User: The target is a bacterial toxin of the BrnT family, and the binder is a nanobody.

Target sequence: MNFEWDINKNISNQQKHGITFEEAQSIFDDLSAIIFEDNRFAYGEYRCIIIGQIYLETIQKYILGVVVYTERADTIRIISARKASKQERRLYE

Starting nanobody: QLQLVESGGGLVQAGGSMRLSCAASRNIADTVAGWHRQAPGKQRELVAKIGSSGDGAADSVKGRFTISRDNTKNTVYLQMNSLKVEDTAVYYCAAADYFEPHNYWGQGTQVTVSS

In silico complex, binder last:
């Protein structure tokens, strides 16, 4: 599985949410994750949402996160990553 | 659409071994795949998974169950050793599709461990 992202978005995502896109990749190894279309996508772009466990290197623990991504050929483009809300946690559990 | 078909289940004595197979209708090498199980009256639980960053198993089966895959056959395997009565459950194969976002499940295969 190949991943890509905008480097400036990765930096800002780490500053805002404490999660790097390198760390966010781990959500795609969660067999219990919930995945679905993001119906809010802009024209010409198809986005998906995955709710699942993200391994954070700094604390050496999993957290429940939400990653927004899109498909580029056979590559996953990560757009954003954040901690799951209480409501999103209930969907996962 | 991805189809998953489990095989290899059945009756086995405690302490025995069994291998489950999950055949996928197309290539699943680039996704997470694995096994869940559901015992009577219990919720479905993760057993083992295999993905791009490696494999993992639930604490209750660690050291006894091994997951592997053969990407040339689009097949995922669960080798179950040192089986216990509490391993009795329906075992479900699962795999993700990230591009047509959906989780796919097989119909399940019964594993019964007798004492």
């Amino acid at each position: 599985m190949n991943f890509e992202w905008d480097i400036n978005k990765n930096i800002s995502n780490q500053q805002k949410h404490g999660i790097t896109f390198e760390e966010a990749q781990s959500i795609f190894d969660d067999l219990s994750a919930i995945i679905f279309e993001d119906n809010r996508f802009a024209y010409g772009e198809y986005r998906c949402i995955i709710i699942g466990q993200i391994y954070l290197e700094t604390i050496q623990k999993y957290i429940l996160g939400v990653v927004v991504y899109t498909e580029r050929a056979d590559t996953i483009r990560i757009i954003s990553a954040r901690k799951a809300s209480k409501q999103e946690r209930r969907l996962y559990e | 659409q991805l189809q998953l078909v489990e095989s290899g289940g059945g009756l086995v004595q405690a302490g025995g071994s069994m291998r489950l197979s999950c055949a996928a209708s197309r290539n699943i090498a680039d996704t997470v795949a694995g096994w869940h199980r559901q015992a009577p009256g219990k919720q479905r639980e993760l057993v083992a998974k295999i993905g791009s960053s490696g494999d993992g198993a639930a604490d209750s089966v660690k050291g006894r169950f091994t997951i592997s895959r053969d990407n040339t056959k689009n097949t995922v395997y669960l080798q179950m050793n040192s089986l216990k009565v509490e391993d009795t459950a329906v075992y479900y194969c699962a795999a993700a599709d990230y591009f047509e976002p959906h989780n796919y499940w097989g119909q399940g295969t019964q594993v019964t461990v007798s004492s």

Where is the binding site?

Reply: It spans the target's helix residues F28 and D29, the following loop around L31, strand residues including I35, Y69 and I76, and M1. Numbering is sequential along each chain, with no antibody scheme. Every structure and every gain, loss or lack of change described here is computed rather than measured.

User: What does the nanobody mutation S52→D do in the first round?

Reply: S52, in CDR2, hydrogen-bonds through its backbone to target D29. The mutation is expected to reduce affinity greatly, so the starting design stays. No reliable pose emerges, perhaps because the two aspartates repel each other.

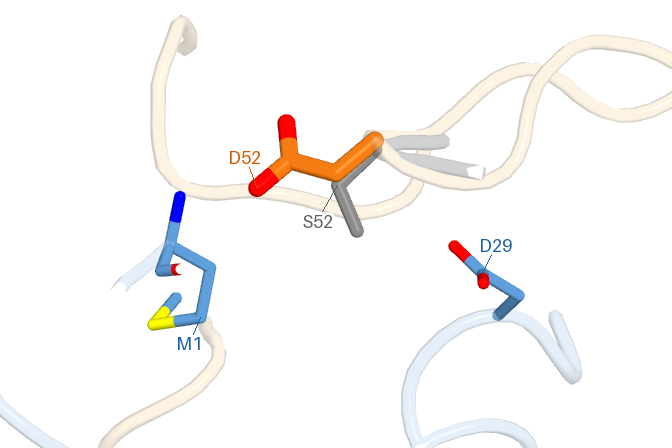
S52→D overlaid on the earlier pose near target M1 and D29, with the old side chain gray, the new one orange and target residues blue. Each close-up shows one of several predicted models, with close polar atoms joined by dashes; the text follows the consensus of the predictions, so the two can differ.

User: And P101→M?

Reply: P101, in CDR3, rests against target I35, F36, E37, Y46 and C48. Predicted affinity is far lower, and proline stays. The variant cannot be placed confidently, suggesting that the compact, rigid ring helps shape the loop.

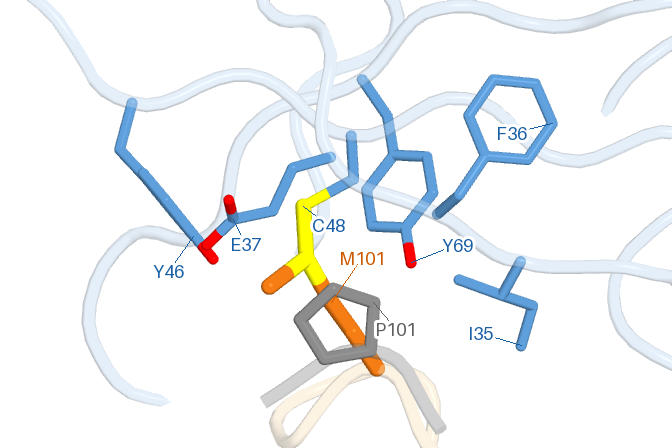
P101→M with target I35, F36, E37, Y46, C48 and Y69.

User: What about H102→K?

Reply: H102, in CDR3, only grazes target I35. Lysine is predicted to be beneficial and joins the best design so far. Its contact is just as faint, so the contacts do not explain the gain.

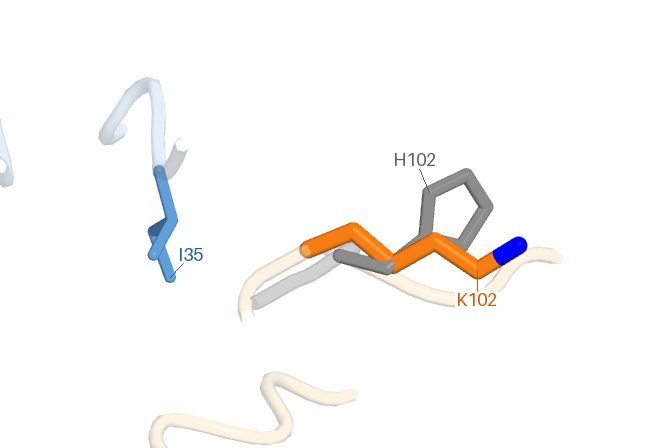
H102→K beside target I35.

User: How does the nanobody's A33→T fare?

Reply: This CDR1 alanine lightly brushes target L31. The variant is much less likely to bind, by the model, and is set aside. It has no dependable pose, and the cause is unclear.

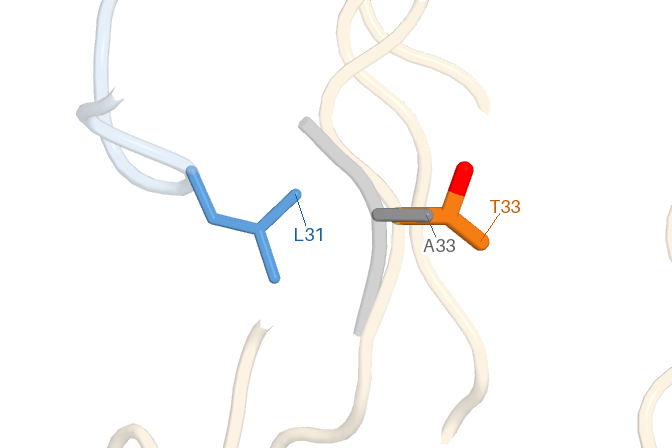
Nanobody A33→T beside target L31.

User: And its neighbor, G34→S?

Reply: G34 also makes minimal contact with target L31. Serine underperforms badly in silico and is dropped. No convincing complex forms; the position may need glycine's small size or backbone freedom.

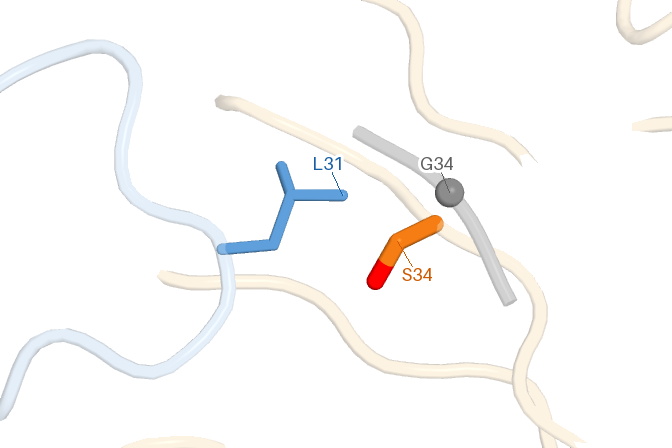
G34→S beside target L31.

User: What if the nanobody takes D30→K and S52→K together?

Reply: In the best design so far, D30 in CDR1 just reaches target M1, while S52 hydrogen-bonds to target D29 through backbone and side chain. Predicted affinity is lower, so neither mutation is kept. K30 forms a salt bridge with target D74, K52 meets target F3 and keeps the backbone bond, and nanobody S53 adds a backbone bond to D29. Exposed salt bridges often contribute little, but the loss cannot be assigned to either mutation.

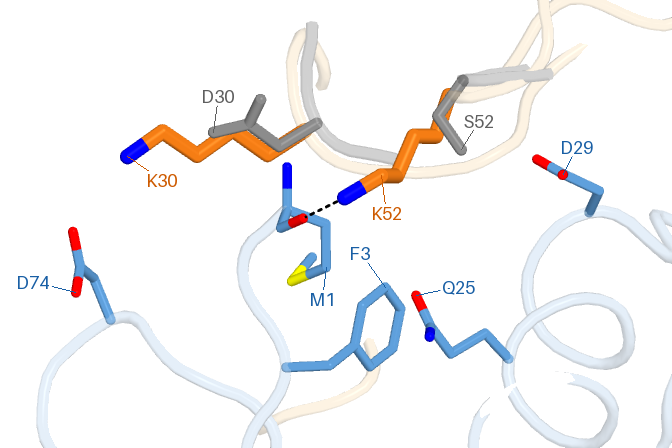
Nanobody S52→K and D30→K with target M1, F3, Q25, D29 and D74.

User: What happens with V32→L?

Reply: V32, in CDR1, lies against target D29 and L31. Leucine is expected to enhance affinity and is carried forward. It keeps those contacts and reaches target D30, so the longer side chain probably fills the space better. Elsewhere in the nanobody, N103 gains contact with target I35 and S52 loses its backbone bond to target D29.

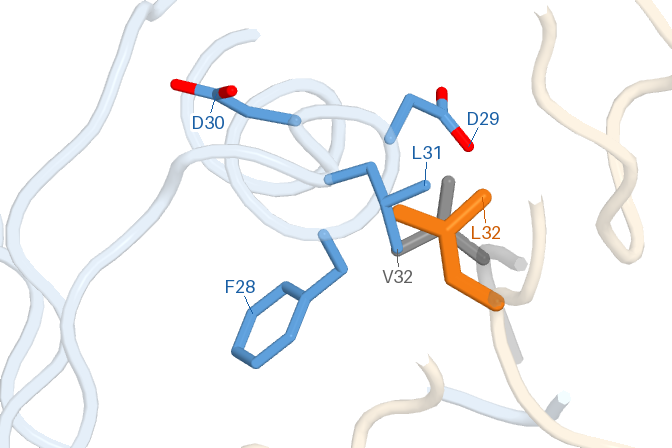
V32→L with target F28, D29, D30 and L31.

User: How about a round combining A33→T and Y98→F?

Reply: Nanobody A33 skims target L31. Y98, in CDR3, nestles among target M1, F28, I35, I50, Y69 and I76, bonding its hydroxyl to the F28 backbone and its own backbone to Y69. The pair outperforms the best design so far in silico, and both are kept.

T33 still hardly meets L31. F98 loses the F28 hydrogen bond and the I76 contact but retains the rest. This largely hydrophobic pocket may suit a ring without a hydroxyl, though neither mutation can be credited alone. Since A33→T was strongly unfavorable earlier, its effect seems to depend on the surrounding sequence.

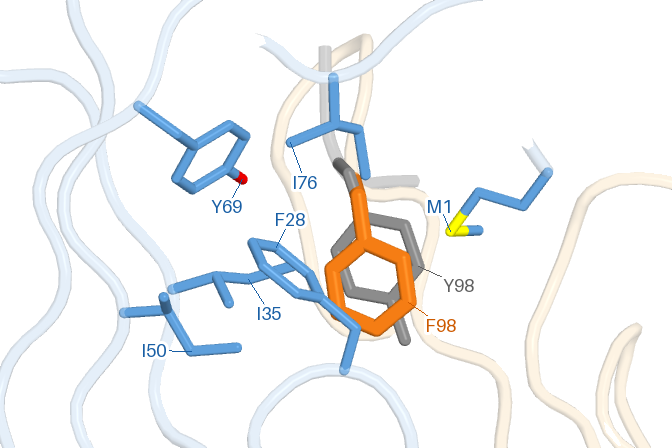
Y98→F among target M1, F28, I35, I50, Y69 and I76.

User: And T33→M with F98→L?

Reply: T33 sits at the edge of target L31, and F98 occupies that pocket. The combination is predicted to be strongly deleterious and is discarded. There is no trustworthy pose. Leucine may underfill the pocket, methionine may crowd CDR1, or both.

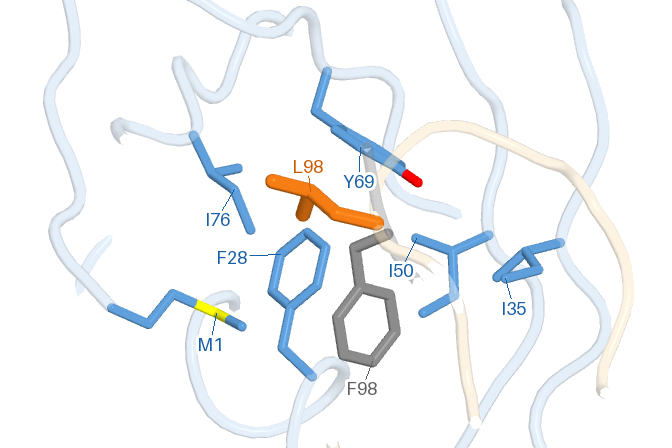
F98→L overlaid on the earlier pose among target M1, F28, I35, I50, Y69 and I76.

User: What does P101→R do?

Reply: Proline still covers target I35, F36, E37, Y46 and C48. Arginine is expected to reduce affinity sharply, so proline remains. R101 forms salt bridges with target E37 and E71 and touches Y46 and C48, but leaves I35 and F36. Nanobody F99 gains target T75, while E100 loses its backbone bond to target Y46. Charge pairing apparently cannot replace proline's fit and rigidity.

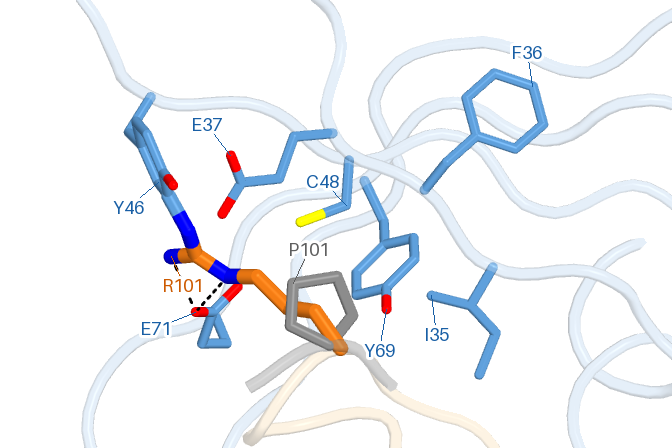
P101→R with target I35, F36, E37, Y46, C48, Y69 and E71.

User: What about G34→I?

Reply: The glycine scarcely contacts target L31. With isoleucine, predicted affinity is much lower, and the mutation is rejected. The pose is uncertain, possibly because a branched side chain has no room.

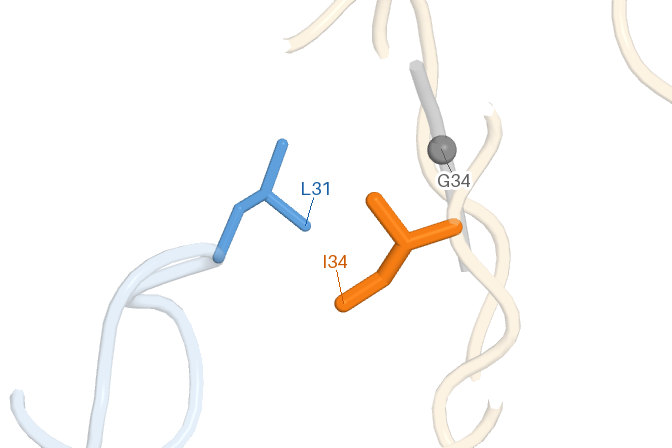
G34→I beside target L31.

User: And G34→Y?

Reply: Starting from the same faint contact, tyrosine makes the nanobody far less likely to bind, by the model, so glycine stays. Again no reliable pose appears. Small polar, branched and aromatic replacements all fare poorly, suggesting that a side chain itself is the problem.

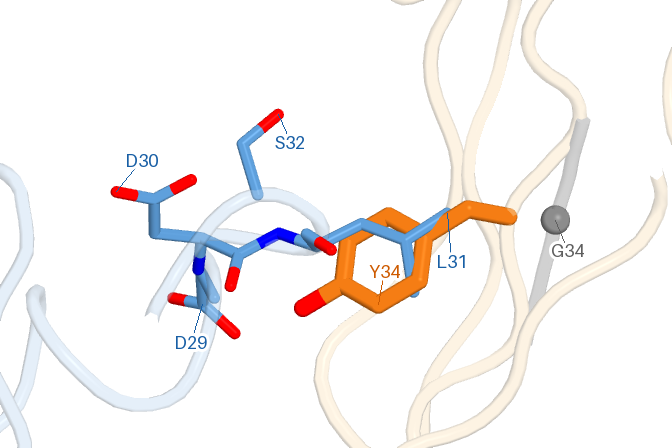
G34→Y overlaid on the earlier pose near target D29, D30, L31 and S32.

User: How does S52→Y compare?

Reply: At this stage S52 leans on target M1. Tyrosine is predicted to be neutral, and serine is retained. Y52 touches target M1, F3, F28 and D29, and hydrogen-bonds to D29 and the Q25 backbone. The cost of ordering the ring and displacing water may cancel these additions.

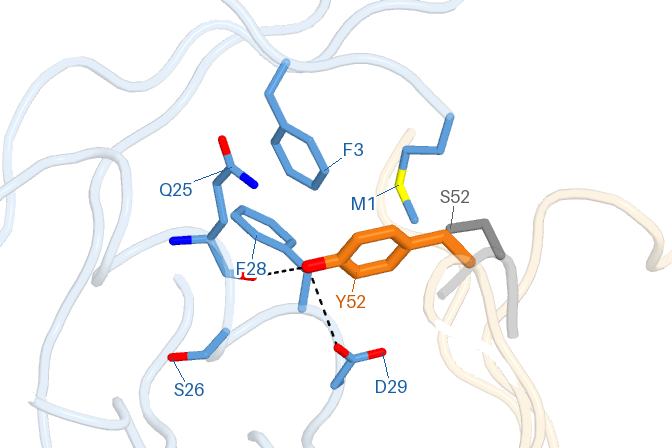
S52→Y with target M1, F3, Q25, S26, F28 and D29.

User: What about T33→P together with N103→V?

Reply: T33 grazes target L31. N103, in CDR3, hydrogen-bonds to the backbones of target A33 and I35 and rests against I35. The pair underperforms by a wide margin in silico and is not kept. No clear pose results. Proline could distort the backbone or valine could fit poorly, but their effects cannot be separated.

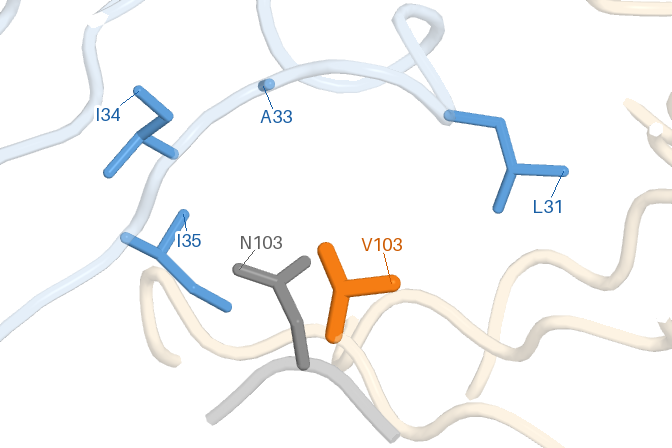
N103→V overlaid on the earlier pose near target L31, A33, I34 and I35.

User: And F99→Y?

Reply: F99, in CDR3, lies across target E71, D74 and I76. Predicted affinity is about the same, so phenylalanine stays. Tyrosine keeps E71 and I76 but loses D74, and nanobody P101 loses target Y46. The hydroxyl finds no bonding partner on the target, which may be why it adds nothing.

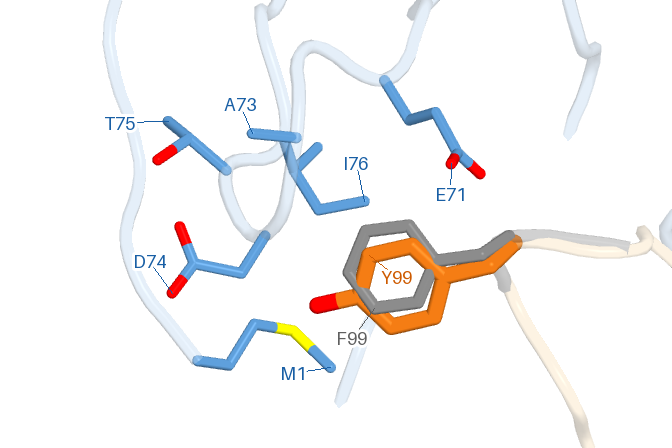
F99→Y with target M1, E71, A73, D74, T75 and I76.

User: What does T33→V change?

Reply: T33 has only its marginal contact with target L31. Valine performs comparably in silico and is not adopted. It is similar in shape and touches L31 just as lightly, so threonine's hydroxyl seems dispensable.

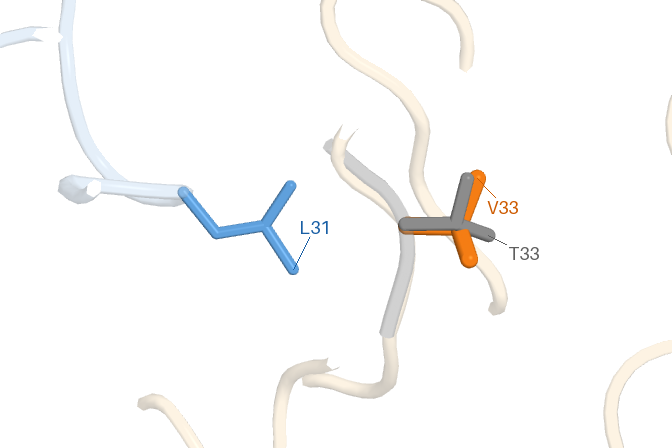
T33→V beside target L31.

User: How does N103→R fare?

Reply: N103 bonds to the target backbone at A33 and I35. Arginine is predicted to be highly deleterious and is dropped. It bonds to the backbones of target L31, S32 and A33 and presses on S32. Although nanobody F99 gains target T75, E100 loses its bond to target Y46, and P101 loses target F36 and Y46. The long, charged side chain may pull CDR3 out of position.

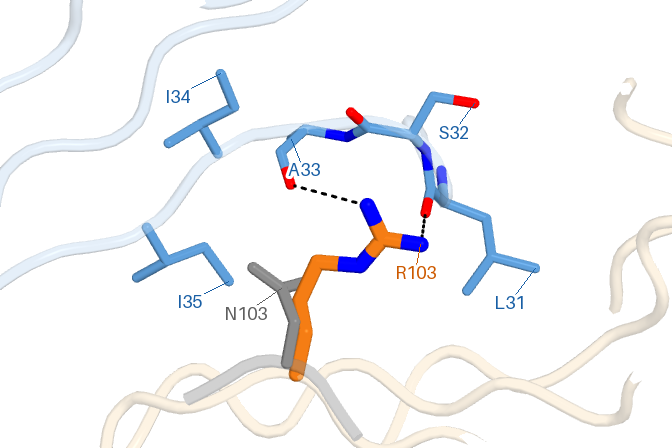
N103→R with target L31, S32, A33, I34 and I35.

User: And N103→M?

Reply: The asparagine has those same backbone bonds and its contact with target I35. Methionine is expected to enhance affinity and enters the best design so far. It gives up those interactions to lie against target L31, while nanobody F99 gains target T75. A flexible, nonpolar chain probably extends the hydrophobic enclosure of L31.

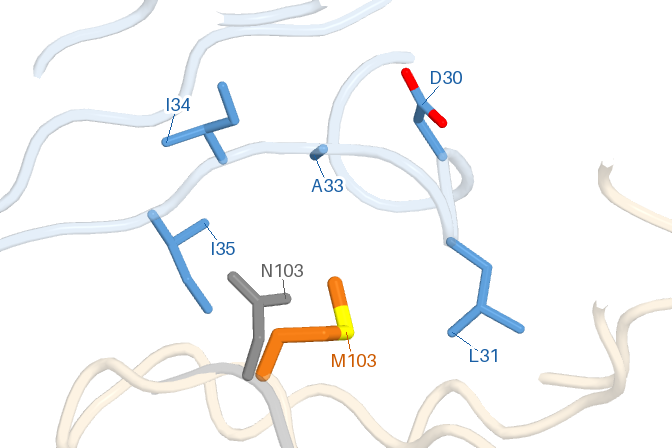
N103→M with target D30, L31, A33, I34 and I35.

User: Which design is best overall?

Reply: The one carrying V32→L, A33→T, Y98→F, H102→K and N103→M. Its predicted affinity is far higher than the starting design's, and its interface is modelled with confidence.

Final nanobody: QLQLVESGGGLVQAGGSMRLSCAASRNIADTLTGWHRQAPGKQRELVAKIGSSGDGAADSVKGRFTISRDNTKNTVYLQMNSLKVEDTAVYYCAAADFFEPKMYWGQGTQVTVSS

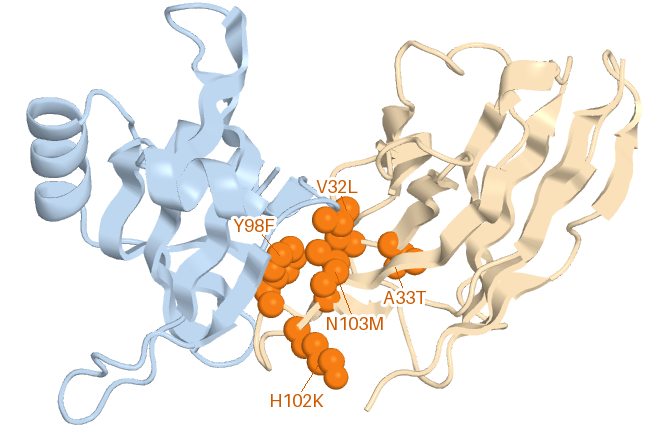
The final complex, with the target pale blue, the nanobody pale orange and side chains that differ from the start as orange spheres.

User: What does this target want from a binder?

Reply: The predictions favor hydrophobic coverage of two areas. Target L31 is surrounded by nanobody L32, H36, L46, K49, A94 and M103, with leucine preferred to valine at 32 and a flexible nonpolar chain at 103. The patch around target F28, I35 and Y69 takes an aromatic ring at nanobody position 98, flanked by another at 99 and proline at 101. Hydrogen bonds border these areas, from nanobody K49 and S53 to target D29, H36 to target S32, and the backbones of F98 and E100 to target Y69 and Y46.

In the nanobody, the predictions also favor glycine at 34 and lysine over histidine at 102. They tolerate serine or tyrosine at 52, and threonine or valine at 33 once L32 and F98 are present. They argue against a side chain at 34, replacing P101, aspartate at 52 and arginine at 103. Extra salt bridges or hydrogen bonds do not by themselves raise predicted affinity, especially when they come at the expense of CDR3's fit.